An arginine is the most distinctive residue of the site studied here, its long, positively charged side chain standing in a loop between a strand with exposed backbone and a patch of nonpolar residues. It belongs to a cupin domain protein from an unclassified member of the Phycisphaerae, and the binder was a nanobody of 125 residues. All structures and all outcomes described below were computed by prediction, with designs judged at the modelled interface; nothing was measured.

Target sequence: MPAVLFDPSAAAIANLAELISTVPGGIVSKVLFKSGGVQQTLFALDAGQSIREHRVPYAAIVQVIDGSLNFRVGQRVYEMKTHDWLLMPADAPHALDAPGPARFLLTLMGAG

Starting nanobody sequence: DVQLVESGGGSVQAGGSLRLSCAASGKSLSDYTAGWFRQAPGKEREGVAAGSSKGGTRYYADSVKGRFTVSLDNAENTVYLQMNSLKPEDTALYYCAAGKGFPFPWVYEEEVDYWGQGTQVTVSS

A model of the two together, with the target as the first chain:
Amino acid sequence: MPAVLFDPSAAAIANLAELISTVPGGIVSKVLFKSGGVQQTLFALDAGQSIREHRVPYAAIVQVIDGSLNFRVGQRVYEMKTHDWLLMPADAPHALDAPGPARFLLTLMGAG
Amino acid sequence: DVQLVESGGGSVQAGGSLRLSCAASGKSLSDYTAGWFRQAPGKEREGVAAGSSKGGTRYYADSVKGRFTVSLDNAENTVYLQMNSLKPEDTALYYCAAGKGFPFPWVYEEEVDYWGQGTQVTVSS
């Protein structure tokens, strides 16, 4: 079973909201694509889940698929809703929480 | 320094269960996110599941959600992976991993501070 869902050598189409769902009391992830220094990963958070402050050495883009996230980058908190897009610089400290169930796509750039 | 030693690997028929253990020495796992990666032959290593003593948050790869459960026992300084409903696709070398700064061990291998040597899991049909 491959670790990533899509091979960059072929065209593909998918509805992201159909690819991942939550688990009670937890967080689920699914790597969609990893090639050319870009990695895309879906996340599904059950209501009340959070990801505590951390940083990564890559610039990142967050796109909300559905639900809402409170996303903190540095000192600023962004209330993100469905279809919102957020760019984070490399090494920026960030954290997030999901008041209700939420799903988002994470794109990491410069990973290789 | 921290040393991680895995055990509990072996061979099992599809549909079966195994429990992996990872005993840590040198430092307490209570300060770490600890969990499991796996690598099938010819494939990249992928994150499987992880947990933290702080906050209680548990992380799972989509491919194992609902089938695998990660847990930590601070008194035994051990992280466990309970694997149920095993499939041939779960066949891999399973590595214990621990790190202080990573909430997503299967996204950021670079944030892993300590790796075990691996224990083989083989699931036959």

Both chains are numbered sequentially from their first residue, so the nanobody numbers follow no antibody scheme. The arginine is target Arg52. On one side of it runs the strand containing Ile27, Val28 and Ser29; on the other lie Phe43, Ile51, Leu106 and Leu108, with His54 to Tyr58 in the adjoining loop. In the starting model, the nanobody's second binding loop (CDR2) lay along the strand, and its third (CDR3) covered the nonpolar patch. Each step below was made on the working design, the best found up to that point.

The first step combined p.Thr57Gln in CDR2 with p.Pro103Tyr in CDR3. Thr57 had packed against target Ile27, and Pro103 against target Ile51 and His54. The pair was a predicted loss, and the working design stayed as it was. Gln57 now bonded to the backbone of target Ser50 but no longer packed on Ile27, while Tyr103 made no lasting contact. The lost nonpolar contact probably outweighed the new hydrogen bond.

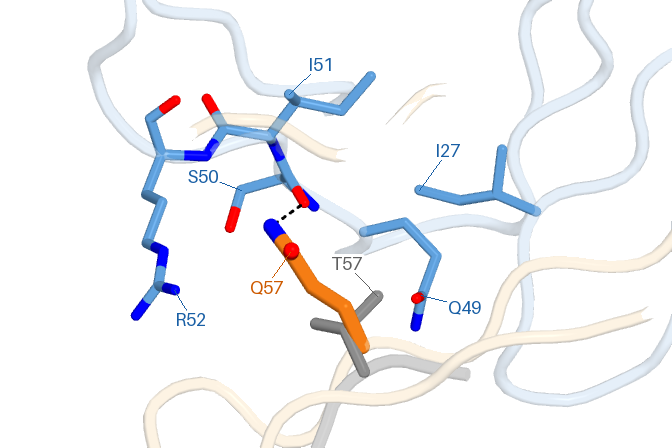
Close-up of p.Thr57Gln, with the old side chain in gray, the new one in orange and target residues Ile27, Gln49, Ser50, Ile51 and Arg52 in blue. Only one of the repeated predictions is pictured each time, with dashes for its possible hydrogen bonds; some don't hold up in repeat predictions, and the text doesn't count them.

The second step joined p.Thr57Ser to p.Arg58Lys, neighbors in CDR2. Thr57 packed on target Ile27, and Arg58 paired with the same residue backbone to backbone. This variant scored above its parent and became the working design. Ser57 kept the Ile27 contact and added target Gln49, by packing and a hydrogen bond, and Ser50, through bonds to its backbone. Lys58 preserved both the pairing and the positive charge. A small hydroxyl side chain probably suits this polar stretch, although the two mutations were not separated.

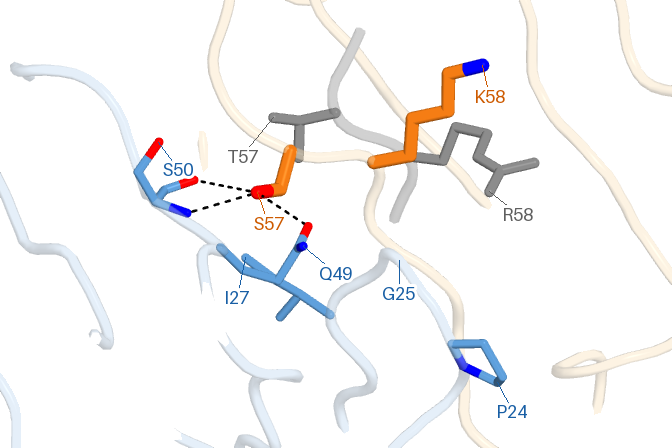
Close-up of p.Thr57Ser and p.Arg58Lys beside target residues Pro24, Gly25, Ile27, Gln49 and Ser50.

Next came p.Lys100Arg and p.Pro103Val, both in CDR3. Lys100 had only brushed target Arg52, and Pro103 packed on target Ile51 and His54. Predicted affinity was essentially unchanged, so the mutations were not carried forward. Arg100 formed a hydrogen bond to Arg52 through its own backbone, and Val103 held both of proline's contacts. Each replacement resembled the original, in charge at 100 and in nonpolar character at 103, which may explain the parity.

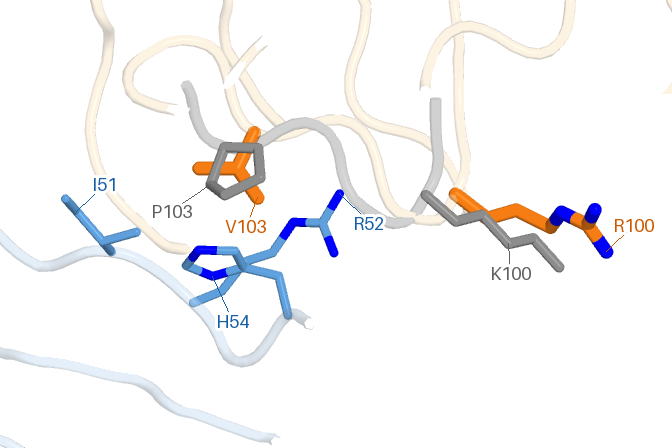
Close-up of p.Pro103Val and p.Lys100Arg beside target residues Ile51, Arg52 and His54.

In the fourth step, p.Ser52Gly in CDR2 accompanied p.Gly99Arg in CDR3. Both original residues touched target Arg52 only lightly. The variant is expected to bind much more weakly, and it was set aside. Gly52 had no lasting contact, and Arg99 came only loosely near target Arg55. Nanobody Glu46 and Pro105 picked up contacts with target Ala3 and Phe43, evidently without compensating. Repulsion between like charges at Arg99 is a plausible cause, though Gly52 may have contributed.

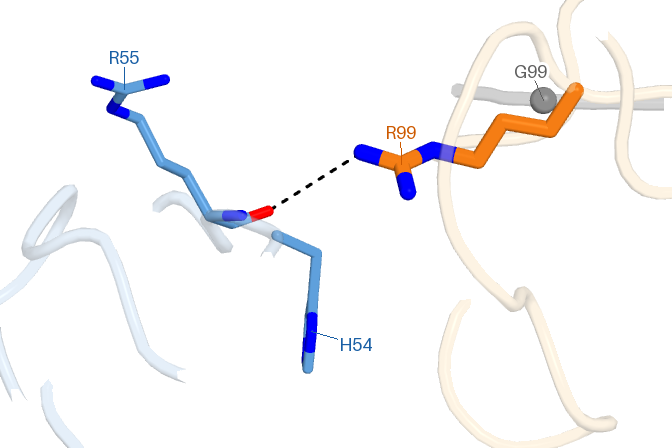
Close-up of p.Gly99Arg beside target residues His54 and Arg55.

Three CDR3 mutations followed together: p.Phe102Ser, p.Tyr108Leu and p.Glu111Leu. Phe102 had no lasting partner; Tyr108 packed on target Tyr58 and Leu108, and Glu111 on target Pro57. The combination is predicted to bind more tightly, and it replaced the working design. Ser102 packed on and hydrogen-bonded to target His54, while the two new leucines kept the contacts of the residues they replaced. Elsewhere, nanobody Ser52 gained a hydrogen bond to target Arg52, Phe104 reached Leu106, and Glu110 bonded to Tyr58, whereas Trp106 lost Ser29. A small polar residue facing His54 probably helped, but the shares of the three mutations are unknown.

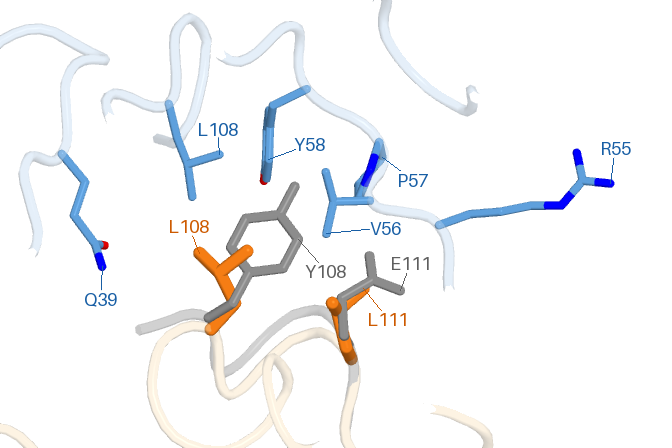
Close-up of p.Tyr108Leu and p.Glu111Leu beside target residues Gln39, Arg55, Val56, Pro57, Tyr58 and Leu108.

The sixth step put p.Gly56Asn together with p.Leu108Tyr, the latter restoring the starting residue. Gly56 lay lightly against target Ser50 and Arg52; nanobody Leu108 packed on target Tyr58 and Leu108. The result scored below the working design, which was retained. Asn56 found no lasting contact, and Tyr108 held target Leu108 but not Tyr58. That reduced packing may account for part of the loss, with the share due to Asn56 unresolved.

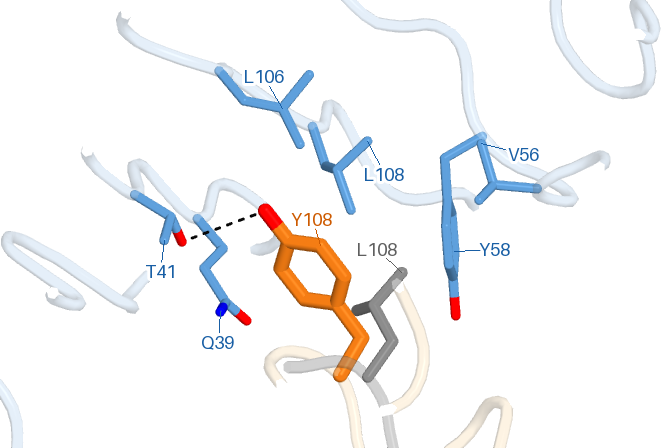
Close-up of p.Leu108Tyr beside target residues Gln39, Thr41, Val56, Tyr58, Leu106 and Leu108.

Two CDR2 mutations came next, p.Ser53Trp and p.Ser57Thr. Ser53 had no lasting contact, while Ser57 packed on target Ile27 and Gln49, bonding to Gln49 and to the backbone of Ser50. The variant scored level with its parent and was not adopted. Trp53 still touched nothing steadily. Thr57 packed on target Gly26 and Ile27 and kept the bond to Gln49, but not the side-chain bond to Ser50. Threonine is also small and carries a hydroxyl, which probably explains why so little changed.

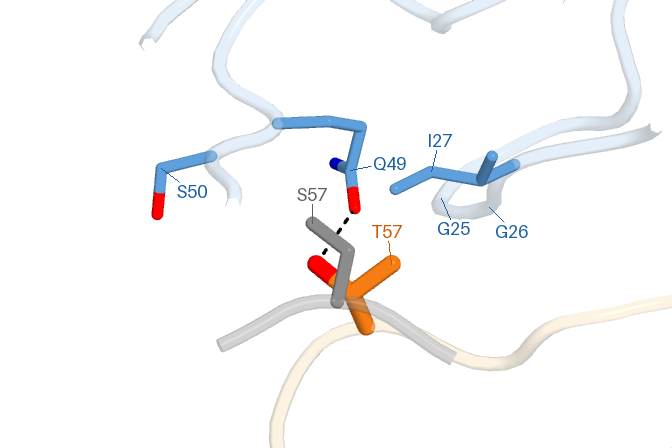
Close-up of p.Ser57Thr beside target residues Gly25, Gly26, Ile27, Gln49 and Ser50.

Step eight paired p.Ser52Gln with p.Ser57Tyr. Ser52 was hydrogen-bonded to target Arg52, and Ser57 held its contacts with Ile27, Gln49 and Ser50. A large predicted loss followed, and neither mutation was kept. Gln52 merely grazed Arg52, and Tyr57 retained only the packing on Ile27; a new contact between nanobody Glu44 and target Met1 did not make up the difference. Tyrosine was probably too bulky to replace serine here, although Gln52 also gave up a bond.

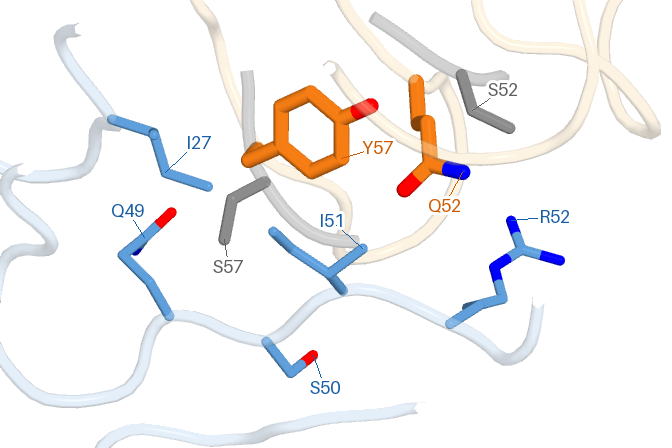
Close-up of p.Ser57Tyr and p.Ser52Gln beside target residues Ile27, Gln49, Ser50, Ile51 and Arg52.

The ninth step changed both loops, with p.Ser52Pro in CDR2 and p.Pro103Ile in CDR3. Ser52 still bonded to target Arg52, and Pro103 now lay only loosely against target Ile51. Together the mutations are expected to enhance affinity, and they entered the working design. Pro52 made no lasting contact, so the bond to Arg52 was lost, but Ile103 packed on Ile51. Nanobody Ser53 and Ser102 now packed on Arg52, and the backbone of Gly55 bonded to target Ser50. Nonpolar isoleucine against isoleucine is a likely source of the gain; what Pro52 added is unclear.

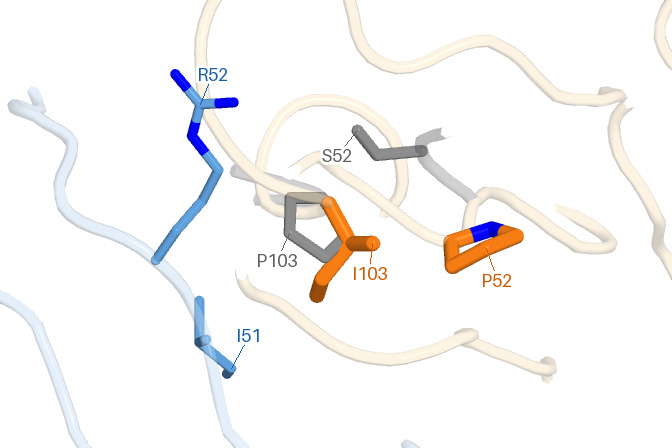
Close-up of p.Pro103Ile and p.Ser52Pro beside target residues Ile51 and Arg52.

Isoleucine then entered at three positions: p.Gly56Ile, p.Leu108Ile and p.Leu111Ile. Gly56 grazed target Ser50 and Arg52, nanobody Leu108 packed on target Tyr58 and Leu108, and Leu111 lay lightly along Arg55, Val56 and Pro57. This variant scored far below the working design, which was left unaltered. All three isoleucines nevertheless packed: Ile56 on Arg52, Ile108 on Val56, Tyr58 and Leu108, and Ile111 on Pro57. Ser53 and Ser102, however, lost their contacts with Arg52. Bulk at position 56 may have crowded them out, though the contacts alone do not settle it.

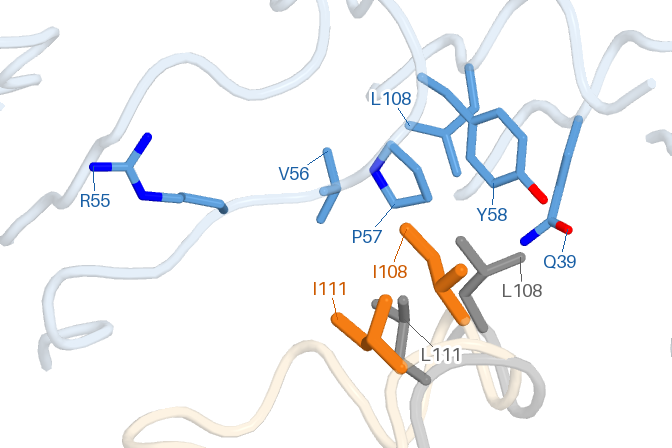
Close-up of p.Leu108Ile and p.Leu111Ile beside target residues Gln39, Arg55, Val56, Pro57, Tyr58 and Leu108.

Step eleven comprised p.Ser57His and p.Phe104Lys. Ser57 packed on target Ile27 and Gln49 and bonded to Gln49 and Ser50; Phe104 packed on His54, Val56, Leu106 and Leu108. Affinity is expected to be greatly reduced, and the working design stood. The model could not place the variant reliably, so its new contacts cannot be described. A charged lysine is likely a poor substitute for phenylalanine in a largely nonpolar patch, but His57 was present too.

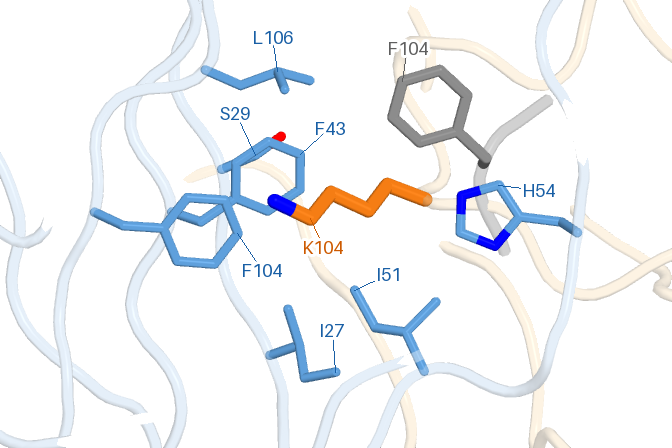
Close-up of p.Phe104Lys, laid onto the earlier design's pose, beside target residues Ile27, Ser29, Phe43, Ile51, His54, Phe104 and Leu106.

The same region was altered again by p.Gly56Leu, p.Ser57Leu and p.Phe104Gln. Gly56 still touched Ser50 and Arg52 only lightly, and Ser57 and Phe104 had the contacts just described. Once more the predicted loss was large, and nothing was carried forward. No dependable placement emerged here either. Polar glutamine probably could not replace phenylalanine's nonpolar packing, but three simultaneous mutations leave the cause open.

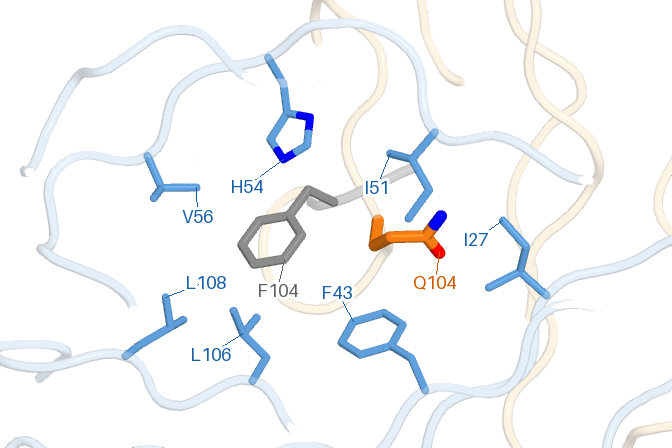
Close-up of p.Phe104Gln, laid onto the earlier design's pose, beside target residues Ile27, Phe43, Ile51, His54, Val56, Leu106 and Leu108.

In CDR2, p.Gly55Ala was then combined with p.Tyr59Asn. Gly55 bonded to target Ser50 through its backbone, and Tyr59 both packed on and hydrogen-bonded to target Ser29. The pair is predicted to bind far more weakly, and the working design was unchanged. The modelled position was again too uncertain to interpret contact by contact. Asparagine lacks tyrosine's aromatic ring, a likely handicap, though Ala55 could have contributed.

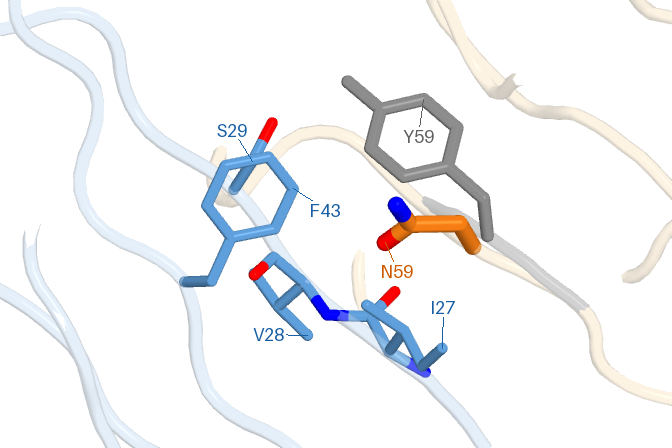
Close-up of p.Tyr59Asn, laid onto the earlier design's pose, beside target residues Ile27, Val28, Ser29 and Phe43.

Step fourteen brought in p.Tyr59Phe, p.Ile103Trp and p.Phe104Ser. Tyr59 contacted target Ser29, Ile103 packed on Ile51, and Phe104 covered His54, Val56, Leu106 and Leu108. The predicted change was negligible, and the mutations were not retained. Phe59 packed on target Ile27 and Ile51 instead, while Ser104 made only loose contacts. Trp103 spread over Ile51, His54, His94 and Leu106, and its large aromatic surface plausibly offset the loss of Phe104.

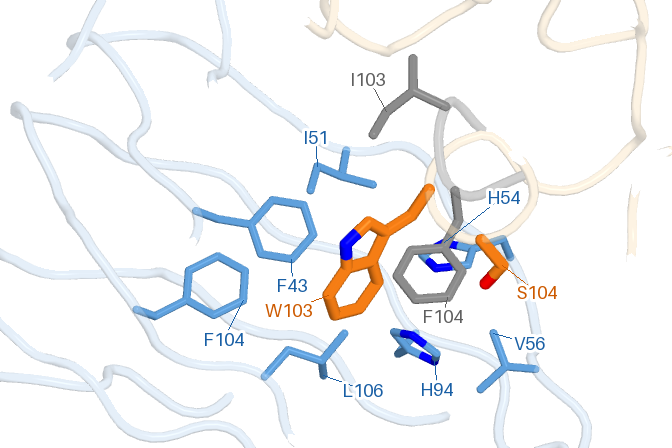
Close-up of p.Ile103Trp and p.Phe104Ser beside target residues Phe43, Ile51, His54, Val56, His94, Phe104 and Leu106.

Another triple change united p.Ser57Lys, p.Lys58Arg and p.Leu108Val. Ser57 held Ile27, Gln49 and Ser50, Lys58 paired with the backbone of Ile27, and nanobody Leu108 packed on target Tyr58 and Leu108. The outcome was a large predicted loss, and the working design remained in place. Lys57 bonded to the backbone of target Gly48 and packed on Gln49, but lost Ile27. Arg58 kept its pairing, and Val108 kept only Tyr58. Nanobody Glu46 gained Ala3, while Ser53 and Ser102 lost Arg52, and Gly55 lost Ser50. Long, charged Lys57 probably fitted poorly beside Ile27, with smaller Val108 perhaps adding to the deficit.

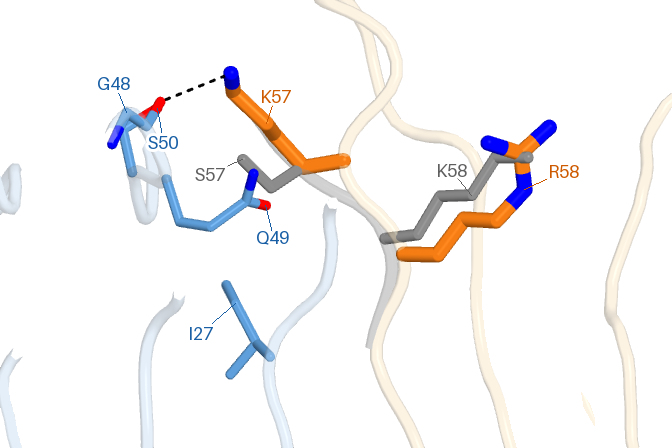
Close-up of p.Ser57Lys and p.Lys58Arg beside target residues Ile27, Gly48, Gln49 and Ser50.

The sixteenth step held p.Ser57Gly and p.Ile103Leu. Ser57 had the same contacts as before, and Ile103 packed on target Ile51. This version scored far below its parent and was dropped. Gly57 only skimmed Gln49, and Leu103 lay loosely near Ile27 and Ile51. Nanobody Leu108 gained Val56, but Ser53 lost Arg52. Without a side chain, glycine could neither pack nor bond as serine had, a probable reason for much of the loss.

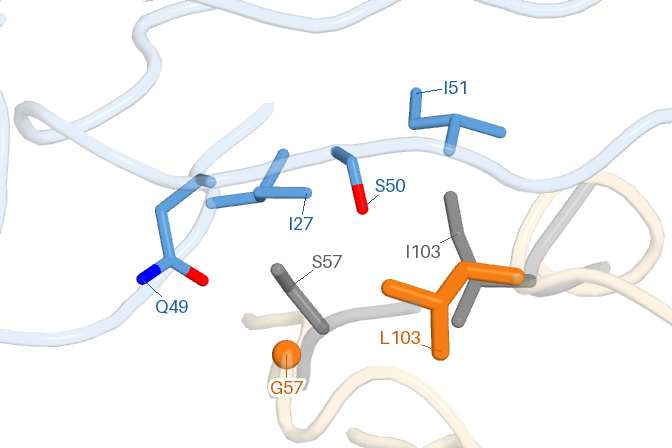
Close-up of p.Ser57Gly and p.Ile103Leu beside target residues Ile27, Gln49, Ser50 and Ile51.

Two arginines entered CDR2 in step seventeen, as p.Ser53Arg and p.Tyr59Arg. Ser53 packed on target Arg52, and Tyr59 packed on and bonded to Ser29. Affinity is expected to fall sharply, and the working design was kept. Arg53 made no lasting contact, Arg59 packed on target Ile27 and Phe43, and the whole nanobody shifted. Gly55, Ser102 and Glu110 lost their contacts with Ser50, Arg52 and Tyr58, respectively. Repulsion between Arg53 and target Arg52 is one plausible cause, but Arg59 cannot be excluded.

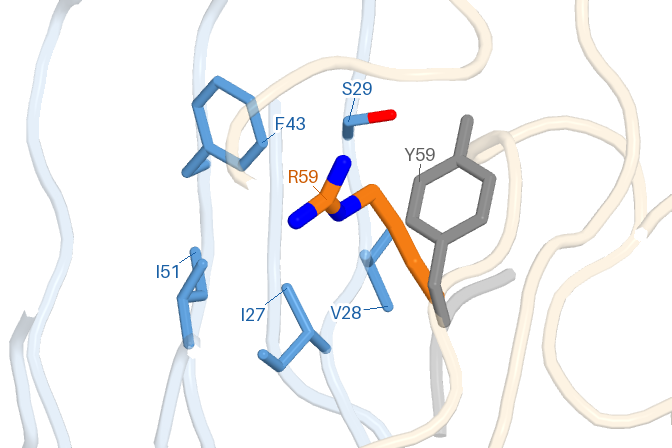
Close-up of p.Tyr59Arg beside target residues Ile27, Val28, Ser29, Phe43 and Ile51.

The best design overall was therefore the one from step nine, which carried p.Ser52Pro, p.Thr57Ser, p.Arg58Lys, p.Phe102Ser, p.Pro103Ile, p.Tyr108Leu and p.Glu111Leu. It scored far above the starting nanobody, and its interface was predicted with confidence.

Final nanobody sequence: DVQLVESGGGSVQAGGSLRLSCAASGKSLSDYTAGWFRQAPGKEREGVAAGPSKGGSKYYADSVKGRFTVSLDNAENTVYLQMNSLKPEDTALYYCAAGKGSIFPWVLEELVDYWGQGTQVTVSS

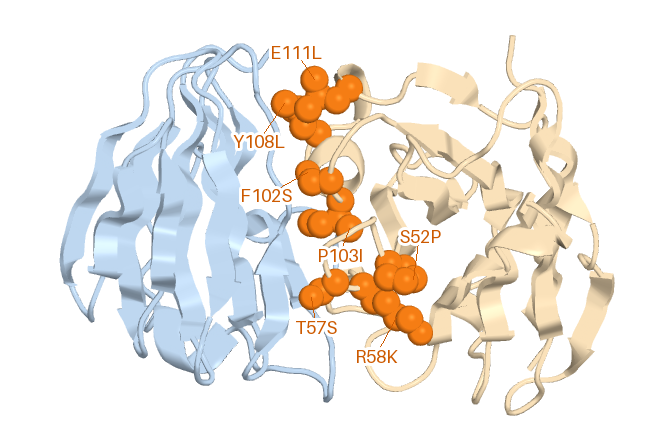
The whole final complex, with the target in pale blue, the nanobody in pale orange and the side chains that differ from the start as orange spheres.

Taken together, the predictions favor a binder that lines the target's Ile27 to Ser29 strand with CDR2 and fills the nonpolar patch with CDR3. Position 57 calls for a small hydroxyl side chain: serine was best, threonine was tolerated, and every variant with a larger side chain or none scored lower, always alongside another mutation. At 59 an aromatic residue is favored, since phenylalanine held level while asparagine and arginine accompanied large losses. Glycine is the safer choice at 55 and 56, though no replacement there was examined alone.

In CDR3, position 103 favors nonpolar bulk, best supplied by isoleucine, and 104 a large nonpolar side chain such as phenylalanine; serine at 104 was tolerated only alongside Trp103. Leucine is preferred at 108 over tyrosine, isoleucine and valine, with the usual doubt about companion mutations. Serine at 102 suits target His54. Near target Arg52 and Arg55, new positive charge is best avoided, as at 53 and 99, whereas Lys100 could become arginine without cost. Framework residues Asp62, in a salt bridge with target Lys30, and Lys65, bonded to Ser21, anchored the strand side throughout; they were never varied, so their importance remains an inference.